# A computed minibinder for the TolA protein of *Cedecea neteri*

## The target and the starting design

The target is TolA, a cell envelope integrity protein of the inner membrane, from *Cedecea neteri*; the chain shown may be one domain of it. TolA belongs to the Tol-Pal system, which helps Gram-negative bacteria keep their outer membrane intact. Every structure and binding effect described here is computed, and none has been measured.

Target sequence: MTRFGLRTLILSGCLSVAGCQHRTVTTPPPDAPIHFGDKYTGDNPNEYAGLLSRAIEQNFFDIDQWRGKTCTLRLNMEEKTVKYEHGNLELCRAAMGDVSGAVLPAPSEAVRKVFVHVALEFKP

Starting minibinder, 64 residues: RRYPLLRLRVDREAFLAALSEEERAEAEELLEGSDADDLVIVRYRDEDTGELVQVLERPDEAAA

Modelled complex:
Amino acid sequence: MTRFGLRTLILSGCLSVAGCQHRTVTTPPPDAPIHFGDKYTGDNPNEYAGLLSRAIEQNFFDIDQWRGKTCTLRLNMEEKTVKYEHGNLELCRAAMGDVSGAVLPAPSEAVRKVFVHVALEFKP
Amino acid sequence: RRYPLLRLRVDREAFLAALSEEERAEAEELLEGSDADDLVIVRYRDEDTGELVQVLERPDEAAA
């Protein structure tokens, strides 16, 4: 029995997130995990590079809004992490989320040595 | 329309060692004159045909 019913609960917990504060921060995005899906079974590093790039690109729909900005991230396939290295913080935050949310092809043993350390350069 | 939104930078020696003899010869021809320790794999969309083409680039060219 609340006299306001949900008047105070209009600011109920679910609605408190409506005040999500998007501040322009100067700190780089934190390291994020990467996720492997289907294993690449071939031995051609060009082919794997294409599959990797496609997996990252297919979820990055609004790239044109970032025109003129750059971002470099580093993949570490042993640690299964993606890390900020350099670039526009807003683009890198978007790119980090894209890479971390993508389903990446797992490298075969034949190509693993080539791609254990990969710099991802976003230059829209 | 060009479409170079993402570039992959990898170790040159490791990449070349993993290629077949034919592909390695082609890659070495493209990299002639560069002694950088890495190379860049980039995809372009051909403006005339619309085909997606994947190529190797020198690191200095990709940094432009």

The site combines a helix (P45 to E57), the end of a second helix (V114, F115) and a strand (H117 to F122) that runs on into K123. The binder's first strand lies along the target's strand. Its residues L5, R7 and R9 form backbone H-bonds with K123, E121 and A119, while L6, L8 and V10 turn their side chains toward apolar target residues. The binder's first helix and the loop after it rest on P45 and V114 through A14, F15, A18 and L19. On its other strands, R43 and Q54 reach the target's first helix, and E23 H-bonds to N44.

Each mutant below is compared with the template, the best design up to that point.

## 1. L6Q, L8M and V10I

All three edits fall on the binder's first strand. In the template, L6 sits among S53, I56, E57, L120 and F122, L8 touches A49 and V118, and V10 touches V114, F115 and V118. The mutant is less likely to bind, by the model, and the template stays. M8 extends to L52, S53 and L120, and I10 keeps F115 and V118. Q6 leaves its apolar neighbors for K123 and a backbone H-bond with E121. Losing that apolar contact to a polar amide is a plausible cost.

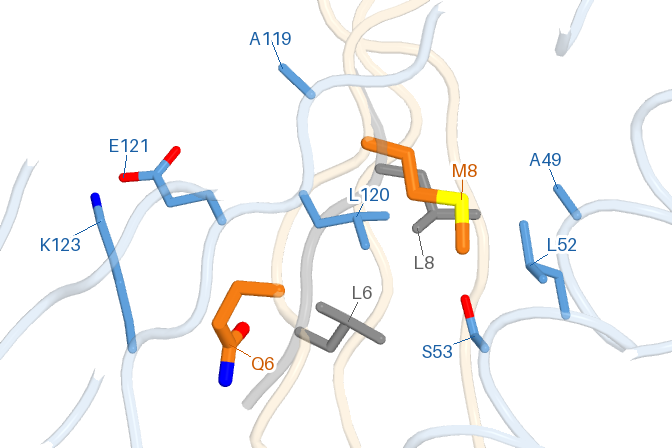
Close-up of L6Q and L8M with target residues including A49, S53, L120 and K123; old side chains are gray, new ones orange and the target's blue. Only one of the repeated predictions is pictured each time, with dashes for its possible hydrogen bonds; the description keeps to bonds found in a majority of the models.

## 2. L6F, R7K and L19F

L6 has the apolar contacts just described, R7 pairs its backbone with E121 and lays its side chain on K123, and L19 rests on P45. This mutant is predicted to be harmful to binding, so the template is kept. F6 retains every contact of L6, and F19 still meets P45. K7 keeps the backbone H-bond but leaves K123, while the unedited R9 loses its contact with A119. These small changes do not clearly explain the result.

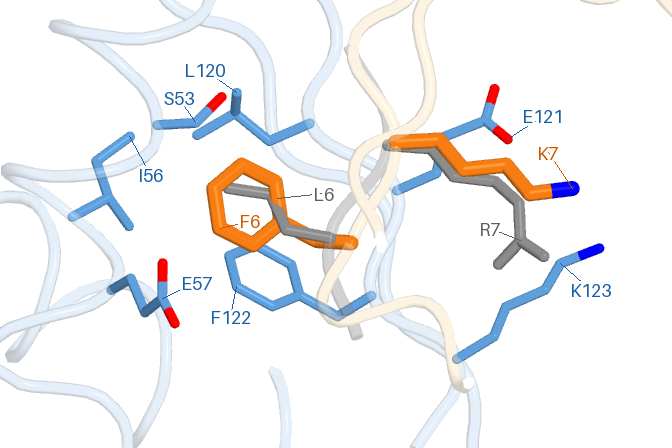
Close-up of L6F and R7K with target residues including S53, I56, L120, F122 and K123.

## 3. L8M, V10I and R43F

L8 and V10 are as before. R43, on the second strand, forms a salt bridge with E57, H-bonds to the backbone of G50, touches S53 and lies close to the like-charged R54. Predicted affinity rises, and all three edits enter the template. F43 now rests on A49 and S53, M8 again spreads over A49, L52, S53, V118 and L120, and R7 gains a salt bridge with E121. An aromatic ring probably suits the small residues A49 and S53, and it no longer sets a positive charge beside R54. L8M and V10I were also part of mutant 1, so they do not guarantee a gain by themselves.

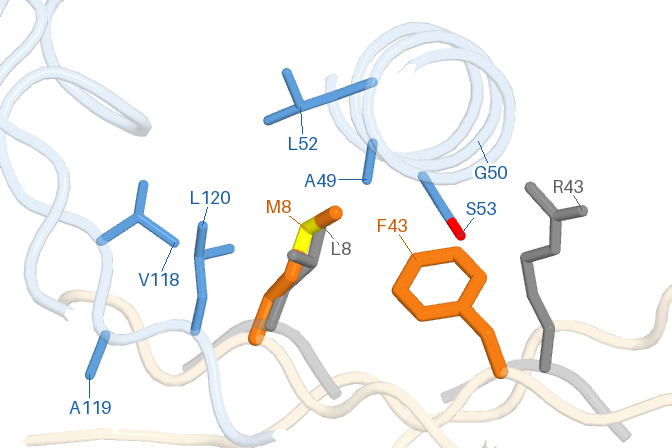
Close-up of L8M and R43F with target residues including A49, G50, S53, V118 and L120.

## 4. I10W, F15T and R45H

I10 touches F115 and V118, F15 covers P45, N46 and V114, and R45 forms a salt bridge with E57. The mutant is predicted to destabilize the complex severely, and the template stands. The model cannot place this binder with confidence, so there are no new contacts to compare. Tryptophan is much larger than isoleucine and threonine much smaller than phenylalanine, so a poor fit at either position is possible.

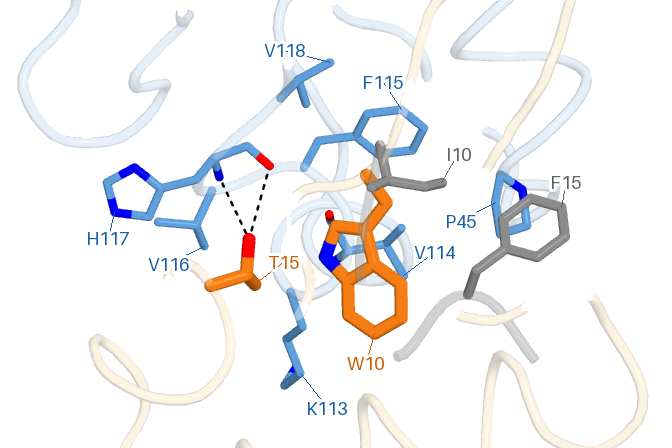
Close-up of I10W and F15T with target residues including P45, V114, F115 and V118.

## 5. L5Q, R9N and Q54A

L5 holds K123 through its backbone. R9 does the same with A119 and adds a salt bridge to E121, and Q54, on the third strand, H-bonds to N46. By the model, this mutant is far less likely to bind; the template is unchanged. Q5 and N9 keep their backbone H-bonds, but N9 has no salt bridge and A54 only grazes N46. The lost polar contacts with E121 and N46 probably matter, though the edits cannot be separated.

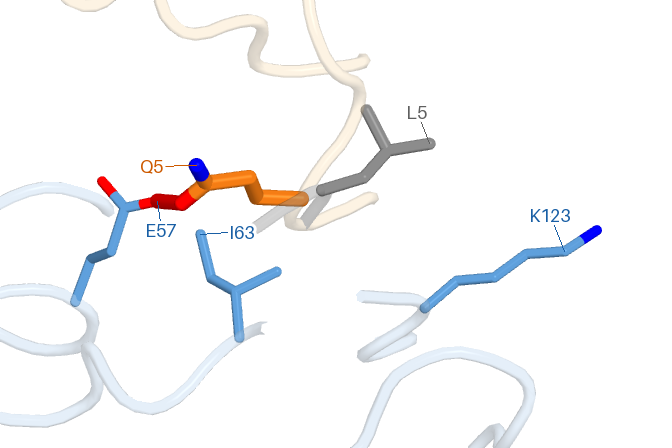
Close-up of L5Q with target residues E57, I63 and K123.

## 6. L5W, I10Y and E23Q

L5 and I10 have the contacts already given, and E23, on the second helix, H-bonds to N44. Predicted affinity falls sharply, and the template remains. W5 gains S53, I56, E57 and I63, and Y10 adds V114 to F115 and V118. Q23, however, loses the H-bond to N44, R7 loses its salt bridge with E121, and A14 moves off V114. The new aromatic contacts evidently do not compensate, perhaps because bulky rings disturb their neighbors.

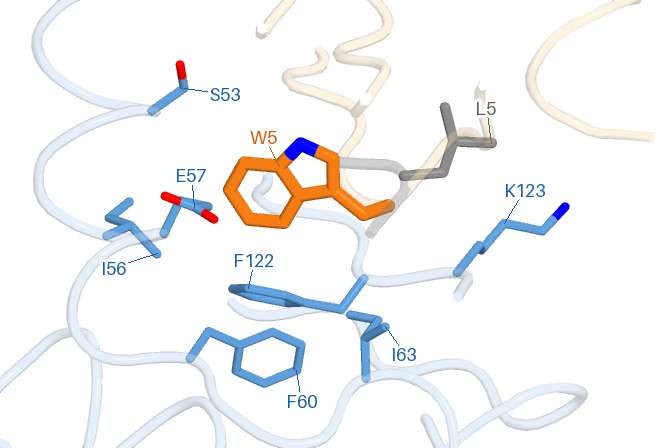
Close-up of L5W with target residues including S53, I56, E57, I63 and K123.

## 7. R7K, I10F and E23N

R7 has its backbone H-bond and salt bridge with E121 but lies near the like-charged K123. I10 touches F115 and V118, and E23 H-bonds to N44. The combination is predicted to diminish binding, and the template is retained. K7 keeps the backbone H-bond without the salt bridge, F10 adds V114, and N23 merely brushes N44. A14 and A18 lose V114 and P45. The larger ring at position 10 may crowd the helix beside it.

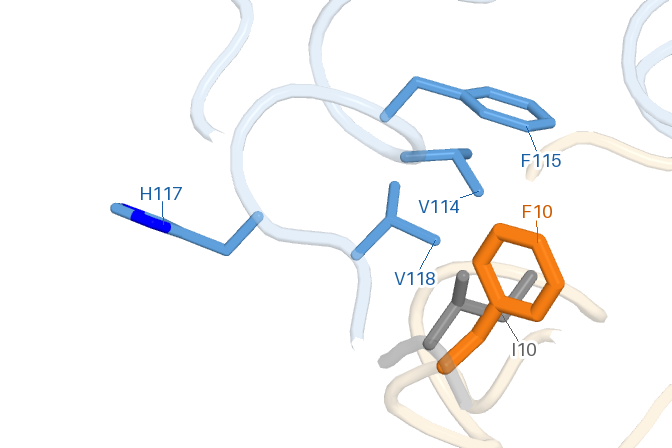
Close-up of I10F with target residues V114, F115, H117 and V118.

## 8. R7I, A14F and Q54K

R7 is as above, A14 touches V114, and Q54 H-bonds to both the side chain and the backbone of N46. The mutant is less likely to bind, by the model, so the template holds. I7 keeps the backbone H-bond and lies against E121 and K123, F14 extends to K113, and K54 keeps one H-bond to N46 while touching G50. Isoleucine cannot replace arginine's salt bridge with E121, which may account for part of the loss.

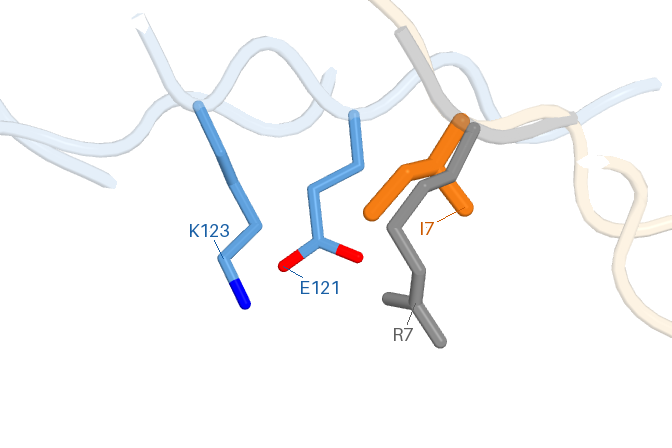
Close-up of R7I with target residues E121 and K123.

## 9. P4V, F15Y and L52I

P4 has no steady contact with the target, F15 covers P45, N46 and V114, and L52, on the third strand, touches R54. The mutant is predicted to stabilize the complex, and its three edits join the template. Y15 keeps all the contacts of F15 and adds an H-bond to N46. V4 lightly meets K123 and P124, I52 only skims E57, and the unedited Y3 now reaches R67. Tyrosine's hydroxyl probably helps beside the polar N46, but no mutant tests it alone.

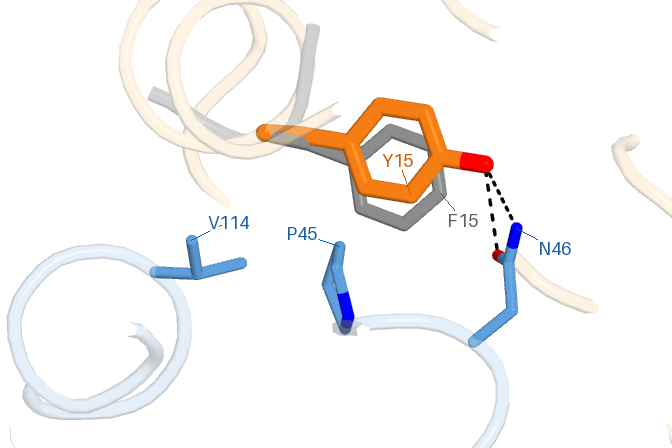
Close-up of F15Y with target residues P45, N46 and V114.

## 10. A14L, I41M and F43Y

A14 touches K113 and V114, I41 lightly meets N46 and A49, and F43 rests on A49, G50 and S53. These edits together are predicted to be harmful, and the template stays in place. Y43 gains an H-bond to the backbone of A49 but leaves G50, L14 keeps only V114, and M41 keeps only a slight touch on N46. M8 exchanges A49 for L120. With contacts both won and lost, the cause is unclear.

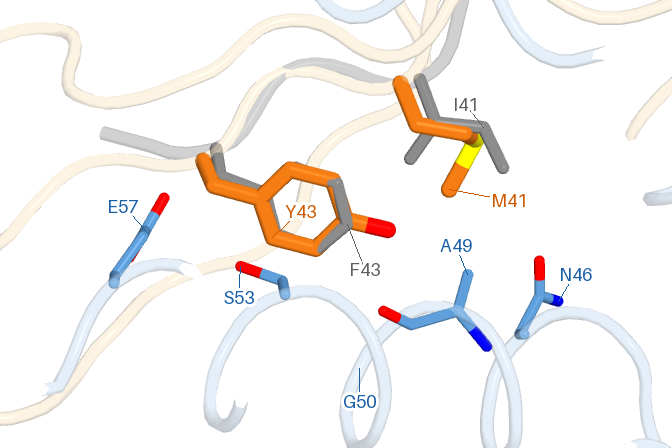
Close-up of I41M and F43Y with target residues including N46, A49, G50 and S53.

## 11. R7Y, I10V and F43L

R7 pairs with E121 through both backbone and side chain, I10 touches F115 and V118, and F43 covers A49, G50 and S53. The model expects a much weaker complex, and the template is not replaced. Y7 keeps the backbone H-bond and lies on E121 and K123, V10 adds V114, and L43 gives up G50. Y3 loses R67. The missing salt bridge and the missing ring at position 43 are both possible causes.

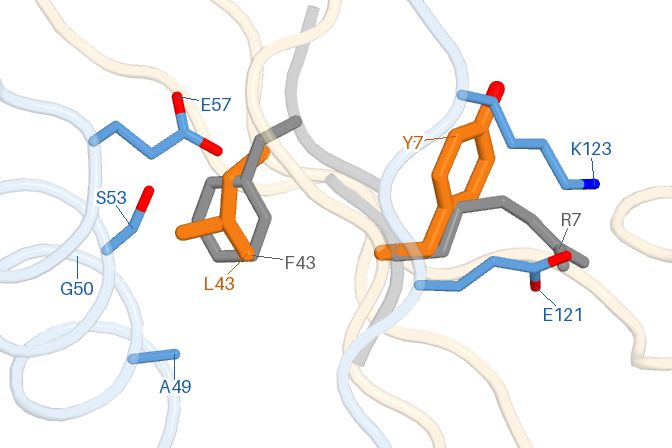
Close-up of R7Y and F43L with target residues including A49, G50, S53, E121 and K123.

## 12. R7M, D11Y and A18G

R7 is unchanged from the last trial, D11 only skims V114, and A18 rests on P45. The mutant is predicted to be strongly harmful to binding, so nothing is carried forward. M7 keeps the backbone H-bond but not the salt bridge, Y11 finds no steady partner, and G18 has only a faint hold on D43 and P45. Y3 again loses R67. Glycine has no side chain to set against P45, which may contribute.

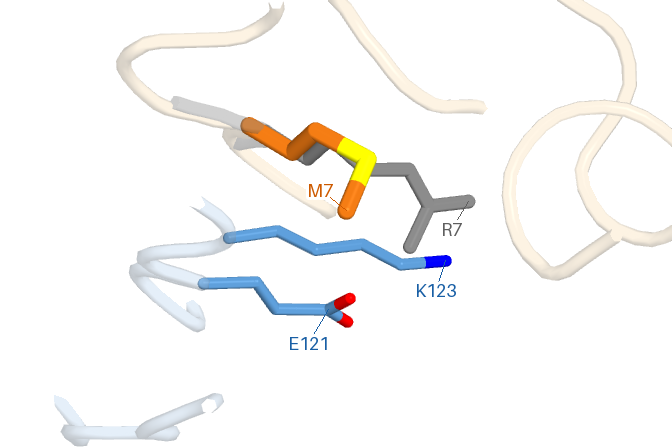
Close-up of R7M with target residues E121 and K123.

## 13. L5E, R9K and I41F

L5 lightly meets E57, I63, F122 and K123. R9 has its backbone H-bond with A119 and salt bridge with E121, and I41 skims N46 and A49. Predicted affinity drops by a wide margin, and the template survives. E5 touches K123 and H-bonds to it through the backbone, and F41 sits more firmly on N46 and A49. K9 keeps the backbone H-bond but loses the salt bridge, despite its positive charge, and Y3 leaves R67. The broken charge pair is a likely part of the cost.

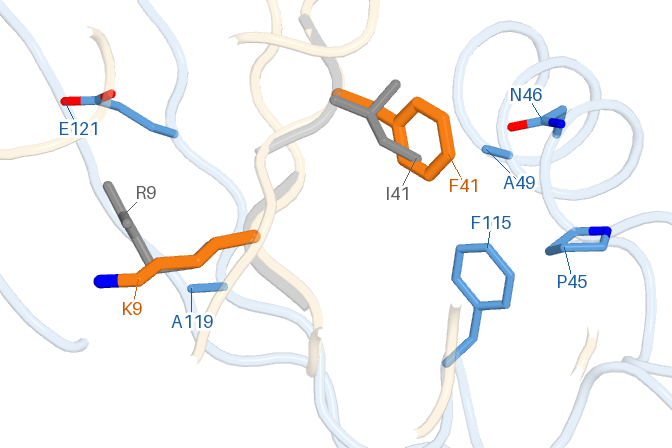
Close-up of R9K and I41F with target residues including N46, A49, A119 and E121.

## 14. Y3L, R9Q and F43L

Y3 touches I63 and R67 and H-bonds to D64 and R67; R9 and F43 are as before. The mutant is far less likely to bind, by the model, leaving the template as it was. L3 only brushes I63 and P124, Q9 keeps its backbone H-bond without the salt bridge, and L43 holds S53 alone. Leucine cannot form the H-bonds that tyrosine's side chain makes, so polar contact is probably missed at both ends of the strand.

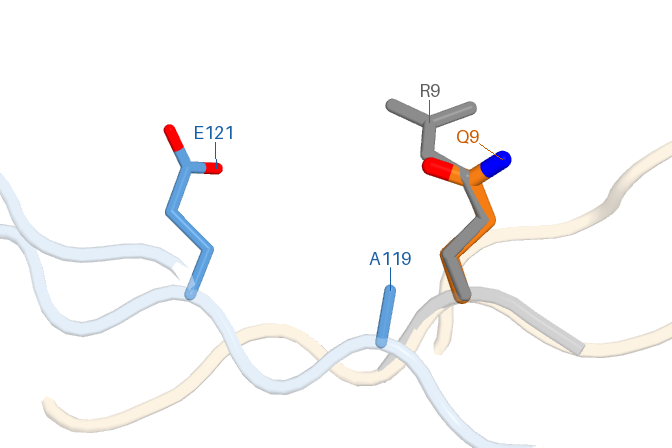
Close-up of R9Q with target residues A119 and E121.

## 15. V4P, L6A and I10V

V4 lightly meets K123 and P124, L6 sits against S53, L120 and F122, and I10 touches F115 and V118. The model predicts a large loss of affinity, and the template is kept. V10 gains V114, but A6 only grazes E121 and F122, P4 keeps a slight touch on K123, and both Y3 and R7 lose side-chain contacts. Alanine is probably too small to fill the place of L6.

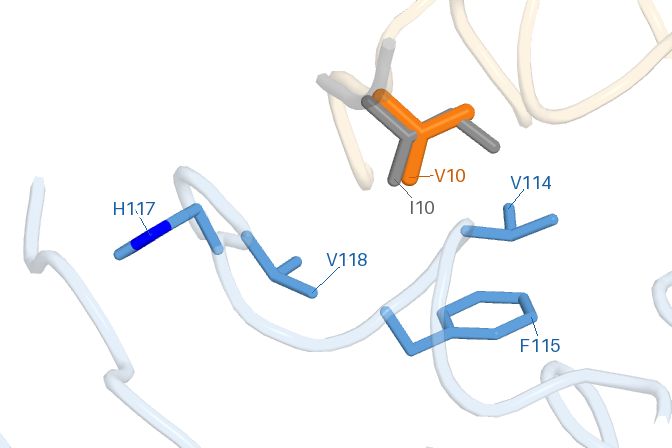
Close-up of I10V with target residues V114, F115, H117 and V118.

## 16. Y3R, L6S and R7A

Y3, L6 and R7 are as described above. Together the edits are predicted to destabilize the complex, and the template continues. R3 forms a salt bridge with D64 but lies near the like-charged R67. S6 H-bonds to E57 yet leaves S53, L120 and F122, and A7 retains only the backbone H-bond with E121. The small, polar serine likely gives up too much apolar contact.

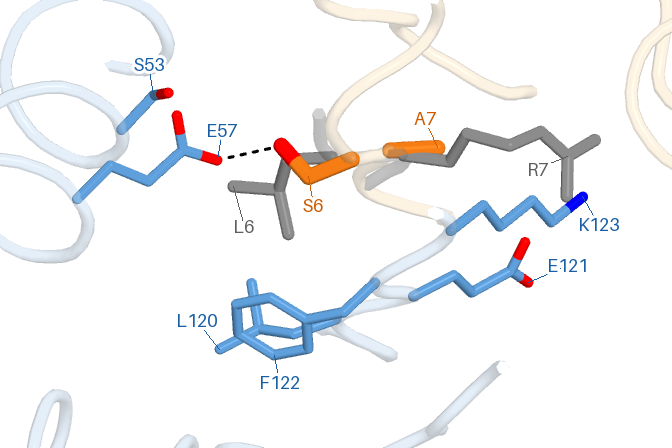
Close-up of L6S and R7A with target residues including S53, E57, E121, F122 and K123.

## 17. R7L, R9V and L19V

R7 and R9 each join a backbone H-bond to a salt bridge with E121, and R7 also lies near K123; L19 rests on P45. The mutant is predicted to boost binding, and its edits pass into the template. Both backbone H-bonds survive. L7 lies against E121, V9 against A119 and V19 against P45, while E23 gains an H-bond to N46. Both salt bridges are gone, so the gain must come from elsewhere; apolar contact between V9 and A119 is one candidate.

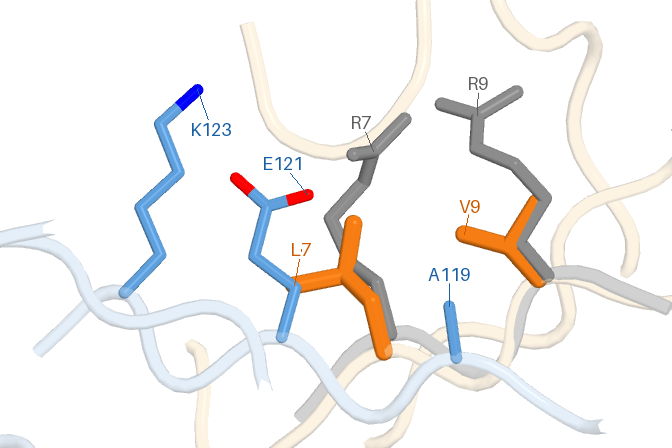
Close-up of R7L and R9V with target residues A119, E121 and K123.

## 18. L5V, L7V and A14P

L5 touches E57, L7 holds E121 by its backbone and side chain, and A14 rests on K113 and V114. The mutant is predicted to be very harmful, and the template is retained. V5, V7 and P14 keep the contacts of the residues they replace, and only I10 loses V114. The contacts hardly explain so large a fall.

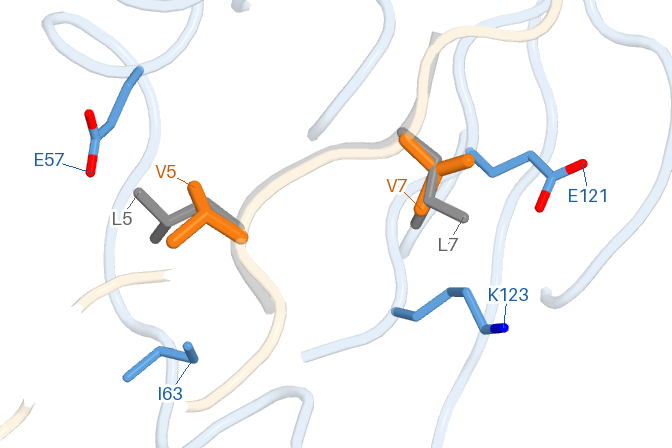
Close-up of L5V and L7V with target residues E57, I63, E121 and K123.

## 19. L7N, Q54Y and A63V

L7 is as above, Q54 H-bonds to the backbone of N46, and A63, near the end of the chain, skims K123. By the model, binding becomes much less likely, and the template stands. N7 adds a side-chain H-bond to E121, Y54 lies on N46 without an H-bond, and V63 loses its slight contact. Q54's lost H-bond may matter, since the one gained at position 7 does not rescue the mutant.

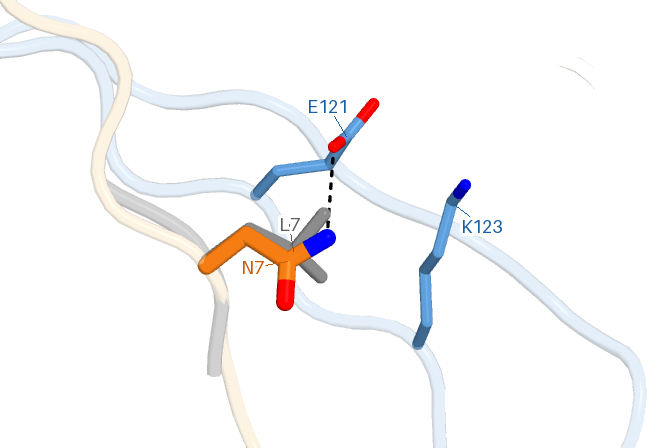
Close-up of L7N with target residues E121 and K123.

## The final design

The best design is the mutant from trial 17. It carries P4V, R7L, L8M, R9V, V10I, F15Y, L19V, R43F and L52I, and is predicted to be far more likely to bind than the starting design.

Final sequence: RRYVLLLMVIDREAYLAAVSEEERAEAEELLEGSDADDLVIVFYRDEDTGEIVQVLERPDEAAA

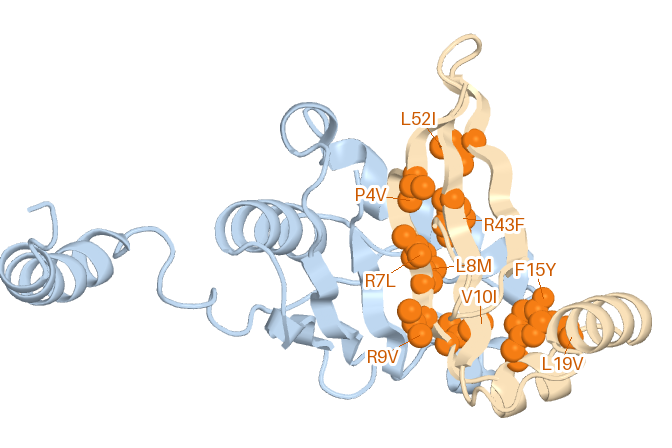
The whole final complex, with the target in pale blue, the binder in pale orange, and the side chains that differ from the start as orange spheres.

## What this target wants from a binder

The predictions favor a binder strand that lies along the target's A119 to K123, with its backbone H-bonds to A119 and E121 intact. Those H-bonds are not enough, since many mutants with lower predicted affinity keep them.

Position 6 favors leucine against S53 and F122: glutamine, serine, alanine and even phenylalanine all appear in mutants that the model ranks below their template. Position 10, facing V114, F115 and V118, favors isoleucine. Aromatic residues there accompany predicted losses, as does a return to valine, although these always came with other edits. Methionine at position 8 reaches A49, L52, S53 and V118 and belongs to the best design.

Position 43 favors phenylalanine over A49, G50 and S53; leucine and tyrosine did worse in combination. Position 15 favors tyrosine, which joins a ring on P45 to an H-bond with N46. Nearby, small residues at positions 14 and 18 and valine at 19 fit beside V114 and P45, while larger residues or proline at 14 and glycine at 18 came with predicted losses.

A few polar contacts look worth keeping: Y3 with R67, E23 with N44 and N46, R45 with E57, and Q54 with the backbone of N46. Every mutant that changed one of these residues fell in predicted affinity, always alongside other edits.

Positions 7 and 9 call for the most caution. Swapping R9 for asparagine, lysine or glutamine accompanied large predicted losses, yet valine there, together with L7 and V19, accompanied a predicted gain. Other apolar residues at position 7 did not help in their own combinations. The predictions therefore favor L7, V9 and V19 as a set, without showing which of them matters. They also favor avoiding polar or undersized residues where the binder meets apolar surface, and they give no support to the idea that a bulkier side chain with more contacts necessarily raises predicted affinity.